# A nanobody against a glutathione S-transferase domain protein

A glutamate projects from a short helix at this site, offering a negative charge close to a pair of leucines and a proline-rich loop. The target is a glutathione S-transferase domain protein from Actinomycetes, and the binder is a nanobody. All structures and binding effects here are computed, not measured.

Target: MAAHHCELLAHICGEAEWLAAQASSAHTPPSLEEVGFIHLSAPRQVHVPANLLYAGRDDLVLLLVEPGRIEAPIRWEQGVPPAADGSLFPHLYGPLPCAAVRGARPYRPGPDGAFAPLEL

Starting nanobody: QVQLVETGGGLVQPGGSLKLSCAASGSLSSFAPFGWYRQAPGKQRELVATMAANGRTESEDSVKGRFTISRDNAKNTVYLQMNSLKPEDTAVYYCNAIDRRRPYIAYWGQGTQVTVSS

Folding the sequences together gives this model.
């Protein structure tokens, strides 16, 4: 059924940020005010920004996001910084409602300090 | 605020070497990762090499074994040593750094031109 074509996206945030978002029903990280959007990833992409941006962190949560439950625009644009393979990343131009989050789980680096690709 | 300035580009023959410098206007103590990117005419900017906070470095397959990222903390400078240069390495090279306190903001230099031609 084409009308229920639902592809999950991923978002990385701190554990404390996710707790705060749940209390206020929406996640509004500082990037939204400072650069205008929230960084999302396709599941196959999420380890790329994790390894570039969050090396050494062990307090991260990975949010599984249902884009169909989000009213704000999602645009597929060049990553910040650009991906090695030229892949585009989904950028959410508005708050992430908690109702759009289908799952939340710890996202920790492996023994070598690298974040593994997300397998769903 | 930190500003990044790349230097060391120029014209070099195939098989030659260059060392690029990325000098920061302030302390890089809270910064990781560092990266070098390049953009050839008509192409998208691509990653070349990275250095994580723990000093681990990675180079992309197209330059592996030939290009090495390094840093000098005393000089607030990141380097790219480029050996065995090929015409396909011709590009503008950009330095990138992320302040871990605000990891959603990337800092970029203005770029330096590398031209490999006989």
């Amino acid at each position: 059924m084409a009308a229920h074509h639902c592809e999950l996206l991923a978002h990385i945030c701190g554990e404390a940020e996710w707790l705060a978002a749940q209390a206020s029903s929406a996640h509004t990280p500082p990037s939204l005010e400072e650069v205008g959007f929230i960084h999302l990833s396709a599941p196959r992409q999420v380890h790329v920004p994790a390894n570039l941006l969050y090396a050494g962190r062990d307090d991260l949560v990975l949010l599984l996001v249902e884009p169909g439950r989000i009213e704000a625009p999602i645009r597929w644009e060049q990553g910040v910084p650009p991906a090695a393979d030229g892949s585009l990343f989904p950028h959410l131009y508005g708050p992430l409602p908690c109702a759009a989050v289908r799952g939340a789980r710890p996202y920790r680096p492996g023994p070598d300090g690298a974040f593994a690709p997300l397998e769903l | 605020q930190v500003q990044l300035v790349e230097t060391g580009g120029g014209l070099v023959q195939p098989g030659g070497s260059l060392k690029l410098s990325c000098a920061a206007s302030g302390s890089l103590s809270s910064f990781a990762p560092f990266g070098w990117y390049r953009q050839a005419p008509g192409k998208q900017r691509e990653l070349v090499a990275t250095m994580a906070a723990n000093g681990r470095t990675e180079s992309e397959d197209s330059v592996k074994g030939r290009f090495t990222i390094s840093r000098d903390n005393a000089k607030n400078t990141v380097y790219l040593q480029m050996n065995s240069l090929k015409p396909e390495d011709t590009a503008v090279y950009y330095c990138n750094a992320i302040d871990r306190r605000r990891p959603y903001i990337a800092y970029w230099g203005q770029g330096t031109q590398v031209t490999v031609s006989s």

Numbering runs sequentially along each chain, without an antibody scheme. Each design is compared with the parent, the best sequence so far.

## The E34 helix and the leucine pair

The first design combines P33L, P103V and Y104D. In the parent, P33 of CDR1 rests on target L52 and L53. In CDR3, P103 meets target Y54, while Y104 lies against target P30, S31, E34 and H39 and hydrogen-bonds to E34. Once these mutations are in the sequence, predicted affinity is lower. No reliable pose emerges. Aspartate may be repelled by target E34, though any of the three could be responsible.

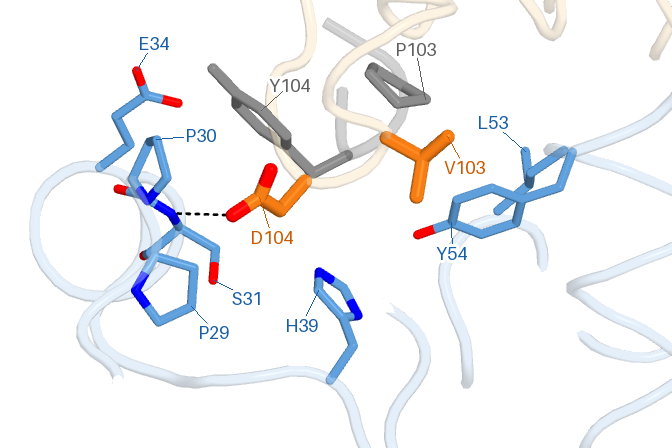
Y104D and P103V near target E34, H39 and Y54, with old side chains gray, new ones orange and target residues blue. Here and below, any dashes link polar atoms that lie close in one sampled model; the text counts only contacts that most of the models share.

R102N and Y104K replace the CDR3 arginine that forms a salt bridge with target E34 and the tyrosine that hydrogen-bonds to it. The modelled interface is plausibly less stable. The binder's placement becomes uncertain, suggesting that a lysine nearby cannot stand in for the original pair.

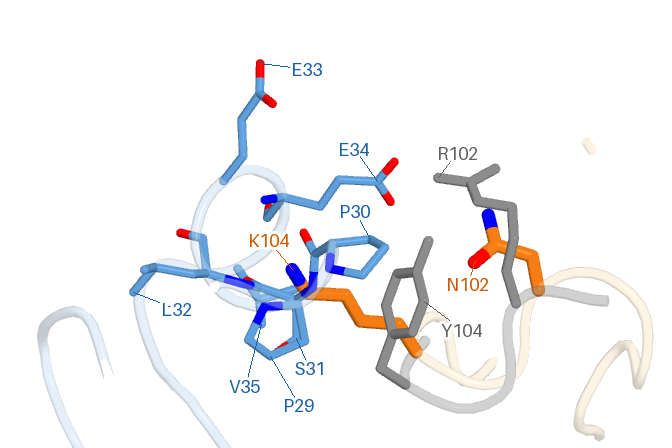
Y104K and R102N near target S31 and E34, with the variant laid onto the parent's pose.

R102Y changes only the salt-bridging arginine. The predicted binding verdict is unfavorable. The complex has no dependable geometry, probably because tyrosine cannot supply a positive charge opposite target E34.

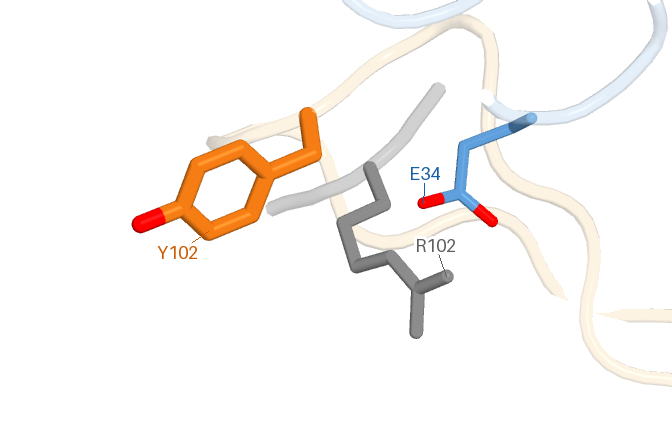
R102Y beside target E34.

P33M, R56K and P103A alter the prolines on target L52, L53 and Y54, plus a CDR2 arginine that hydrogen-bonds to the backbone of target D112. Affinity is expected to fall. No binding mode is well supported; losing both prolines may loosen the loops, but the causes cannot be separated.

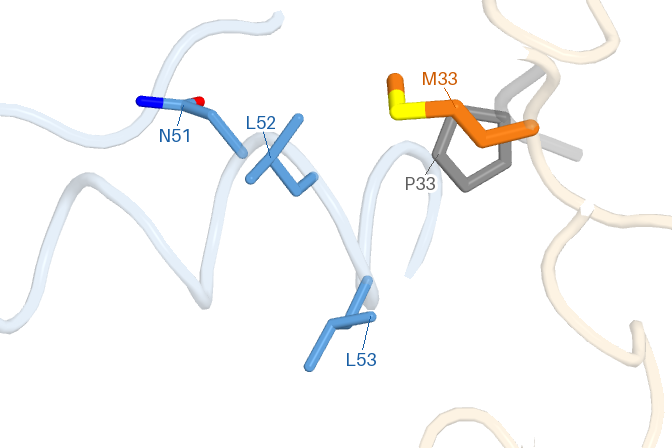
P33M near target L52 and L53, with the variant laid onto the parent's pose.

I98R, Y104D and A106S all fall in CDR3, where I98 contacts target L53, Y104 engages target E34 and its neighbors, and A106 grazes target V80. The computed interface is plausibly less stable. The pose is unresolved. Arginine beside a leucine and aspartate beside a glutamate both look like poor matches.

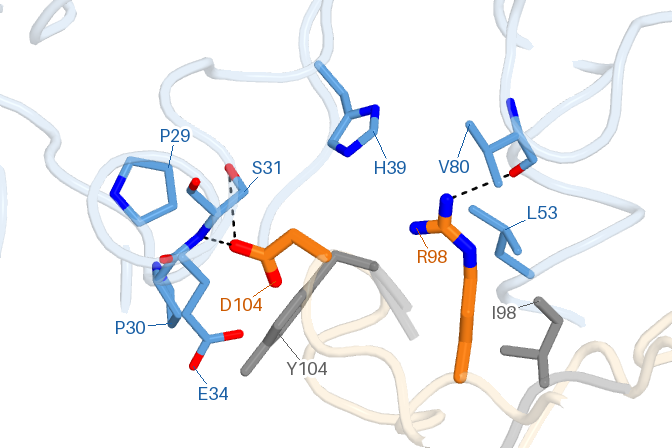
Y104D and I98R near target E34, H39 and L53.

P33R alone replaces the proline on target L52 and L53. The prediction for binding is unfavorable. No clear docking remains, and a long, charged side chain probably fits badly against these leucines.

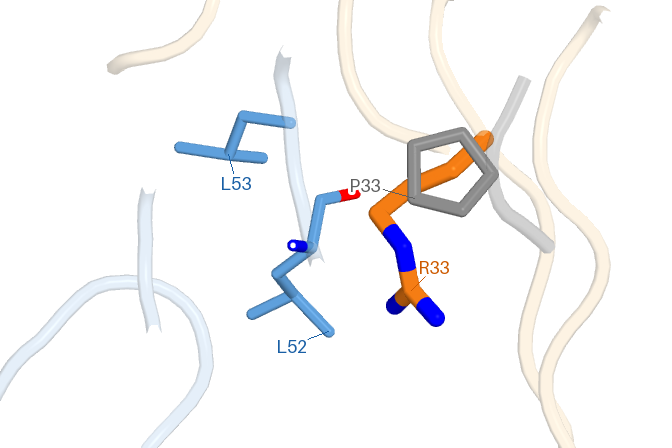
P33R beside target L52 and L53.

P33A and Y104P change that same proline and the tyrosine bonded to target E34. With both in place, predicted affinity drops. The binder finds no convincing position. Proline at 104 offers neither an aromatic face nor a hydroxyl and constrains the backbone, which may be explanation enough.

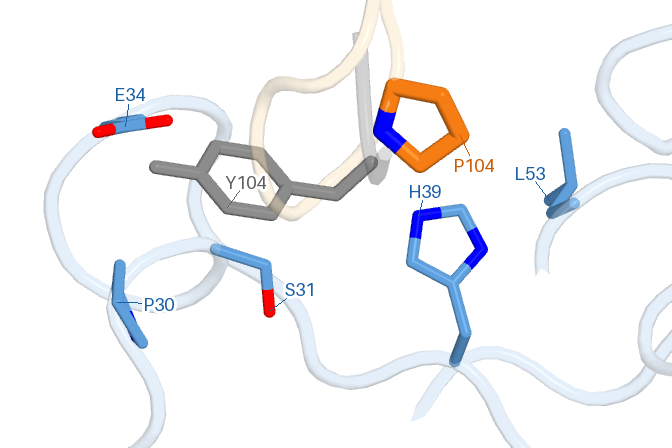
Y104P near target P30, S31, E34 and H39.

## Around L52 to A55 and the V80 loop

R100K, P103K and A106G affect a CDR3 hydrogen bond to the backbone of target A55, the contact with target Y54, and a light touch on target V80, respectively. The modelled interface is plausibly as stable as before, and the parent stays.

K100 has no lasting contact, G106 still grazes target V80, and K103 lies on target L53 and Y54, near the like charge of target R57. Binder Y104 trades its packing on target P30, S31 and E34 for L53. Binder A53 gains a backbone-to-backbone hydrogen bond with target L52, and binder N54 reaches target A55. Gains and losses may cancel.

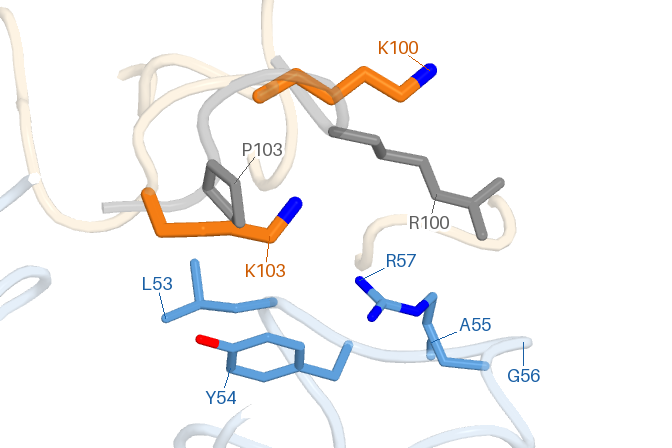
P103K and R100K near target L53, Y54, A55 and R57.

P33A is next paired with I105L, changing the proline on the target's leucines and a CDR3 isoleucine that brushes target E34. The predicted verdict is strongly favorable, and this becomes the parent.

A33 keeps target L52 but releases L53, while L105 only skims target E34 and V35. In CDR2, A52 now meets target L52 and N54 meets target A55. A small residue at 33 may let CDR2 settle closer, although neither mutation is tested alone. The earlier loss with P33A now points toward Y104P.

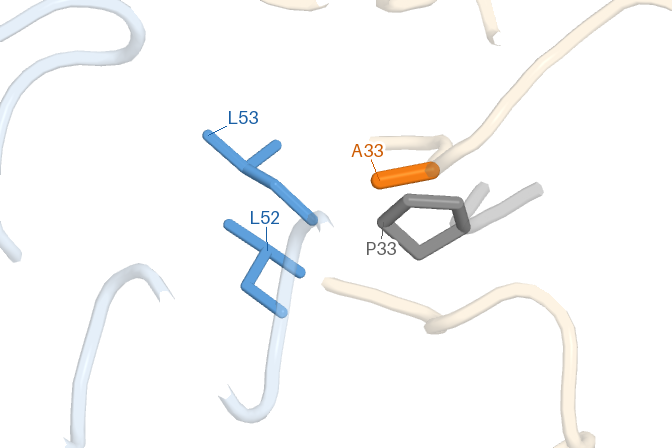
P33A beside target L52 and L53.

R102N, Y104M and L105V replace the salt bridge to target E34, the tyrosine now spanning target P30, S31, E34, V35 and H39, and the lightly touching leucine. Predicted affinity is far lower. The pose is no longer trustworthy, consistent with target E34 losing its charged and hydrogen-bonding partners.

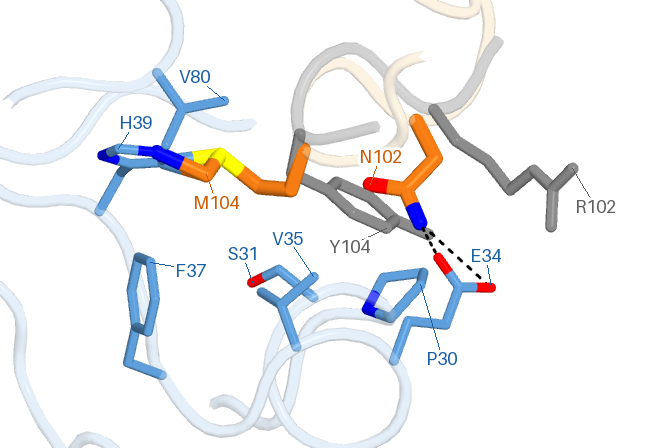
Y104M and R102N near target E34, V35 and H39.

N96I changes a CDR3 asparagine that just reaches target P81, while L105I restores isoleucine at the fringe of target E34 and V35. The modelled interface is plausibly more stable, and both carry forward. I96 sits against target P81, and I105 brushes target V35 and V80. A hydrocarbon side chain on the proline ring is a likely benefit, though the pairing leaves that unproven.

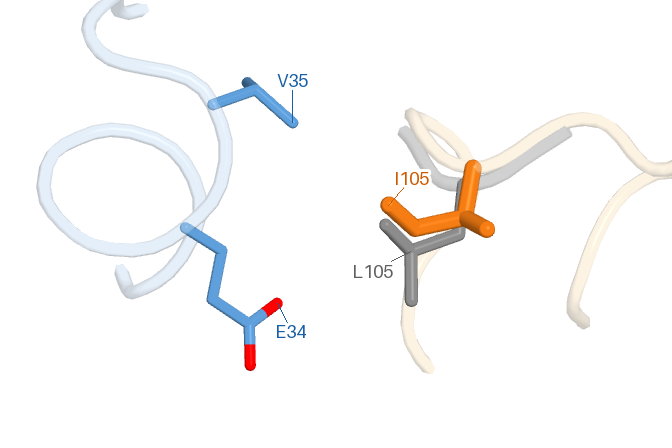
L105I near target E34 and V35.

## The CDR1 and CDR2 face

F34L in CDR1, with A53S and E58N in CDR2, changes binder residues that have no persistent target contact. The computed binding verdict is favorable, and all three join the parent. Only S53 reaches the target, faintly, at A55. The contacts do not explain the gain.

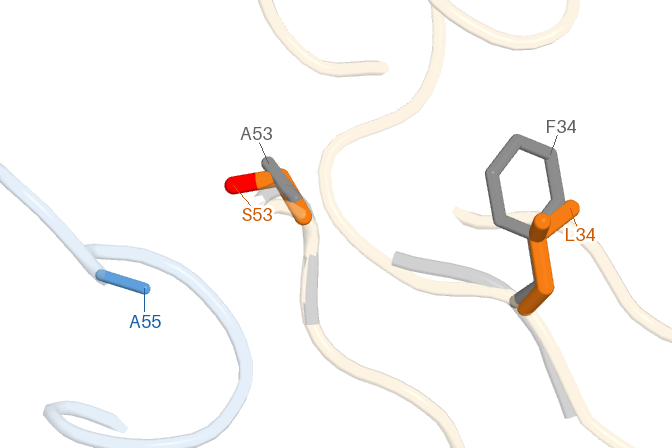
Binder mutations A53S and F34L, shown with target A55.

A32H and R56N replace a CDR1 alanine on target L53 and the arginine bonded to the backbone of target D112. Expected affinity is much lower. No credible pose remains. Histidine may crowd the leucine, or asparagine may be too short to reach that backbone.

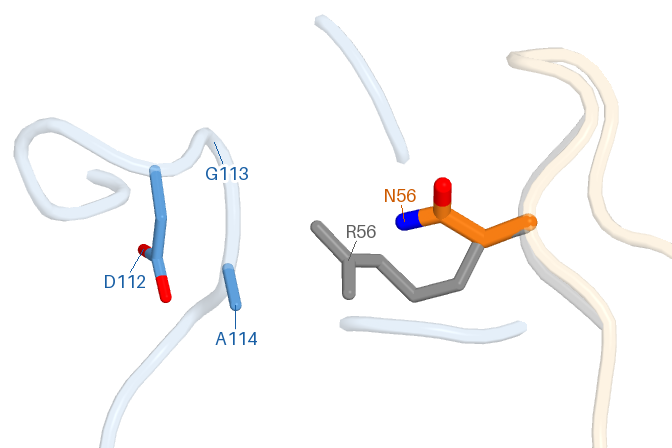
R56N near target D112, G113 and A114, with the variant laid onto the parent's pose.

T50N alone changes a CDR2 threonine lying against target L52. The predicted interface is plausibly more stable, making this the parent. N50 touches the same leucine, so the contacts offer no clear reason.

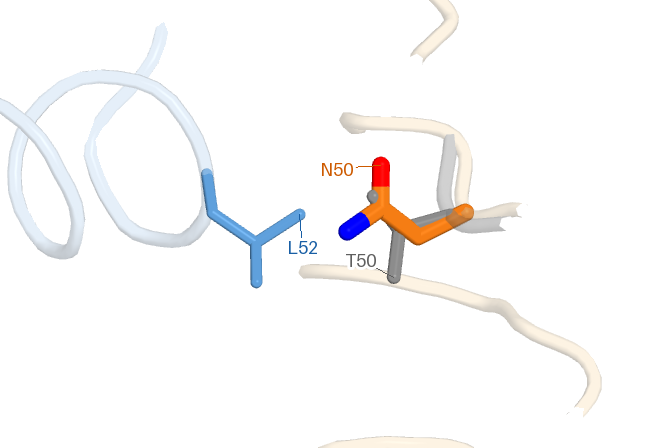
T50N beside target L52.

N50L and A106L replace that asparagine on target L52 and the alanine grazing target V80. The predicted verdict is strongly unfavorable.

L50 still meets target L52, L106 presses on target V80 and P81, and the pose shifts. Binder Y104 picks up target L53 and V80, but binder I96 leaves target P81, binder N54 leaves target A55, and framework Y37 loses a hydrogen bond to the backbone of target P82. The added hydrophobic bulk may push the nanobody out of register.

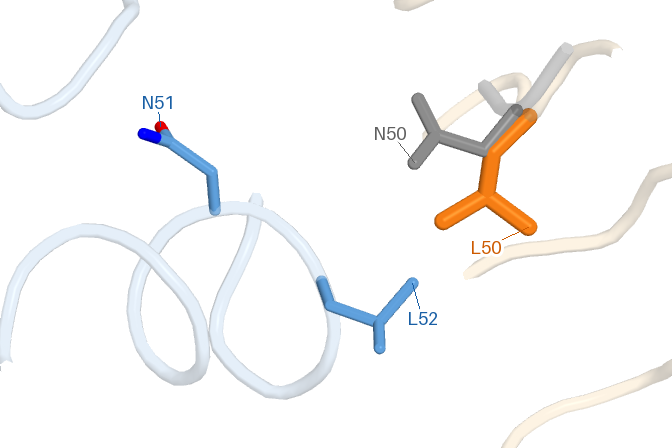
N50L near target N51 and L52, with the parent laid onto the new pose.

A52V and S53V enlarge CDR2 residues that rest on target L52 and skim target A55, respectively. With both valines present, predicted affinity is far lower. V52 contacts target L52 and A55, and V53 also contacts A55, but binder N50 and N54 lose their packing. The branched side chains may prop the loop away from the surface.

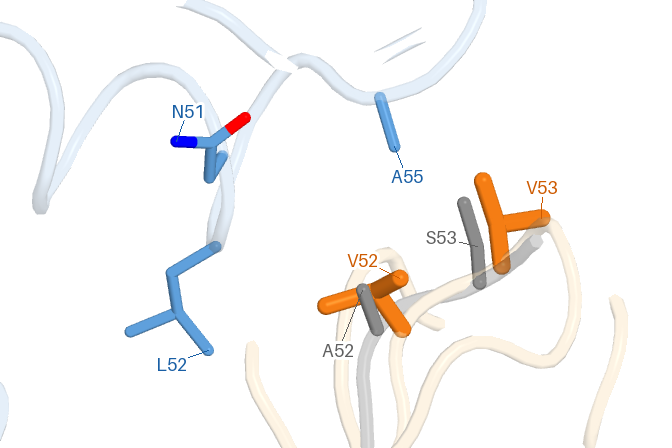
Binder mutations A52V and S53V near target N51, L52 and A55.

## The whole interface

The best design is the parent established by T50N, carrying P33A, F34L, T50N, A53S, E58N and N96I. It is predicted to bind far better than the start, with a confidently modelled interface.

Final nanobody: QVQLVETGGGLVQPGGSLKLSCAASGSLSSFAALGWYRQAPGKQRELVANMASNGRTNSEDSVKGRFTISRDNAKNTVYLQMNSLKPEDTAVYYCIAIDRRRPYIAYWGQGTQVTVSS

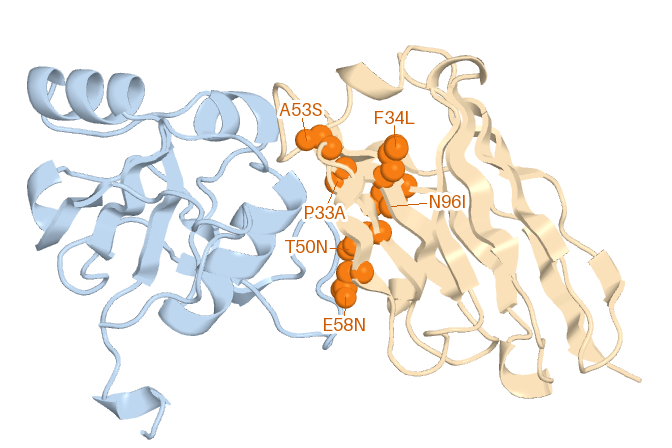
The final complex, with the target pale blue, the binder pale orange and side chains that differ from the start as orange spheres.

At target E34, the predictions favor a positive charge from binder R102 and an aromatic hydrogen-bonding partner in Y104, which also covers target S31, V35 and H39. Every design replacing either fares worse, though only R102 is changed alone.

Around target L52 to A55, they favor compact side chains: binder A32, A33, N50, A52, S53 and N54. Binder I98 and P103 add nonpolar contact with target L53 and Y54, and the long R56 reaches the backbone of target D112. The target's P81 to A84 stretch takes hydrophobic and aromatic partners in binder I96, I98 and framework Y37, L47 and W108.

The predictions argue against long side chains at binder 33 and, less certainly because those mutations come in groups, against an acid at 104 or added bulk at 32, 50, 52, 53 and 106. Extra hydrophobic contact appears useful here only when it leaves neighboring contacts in place.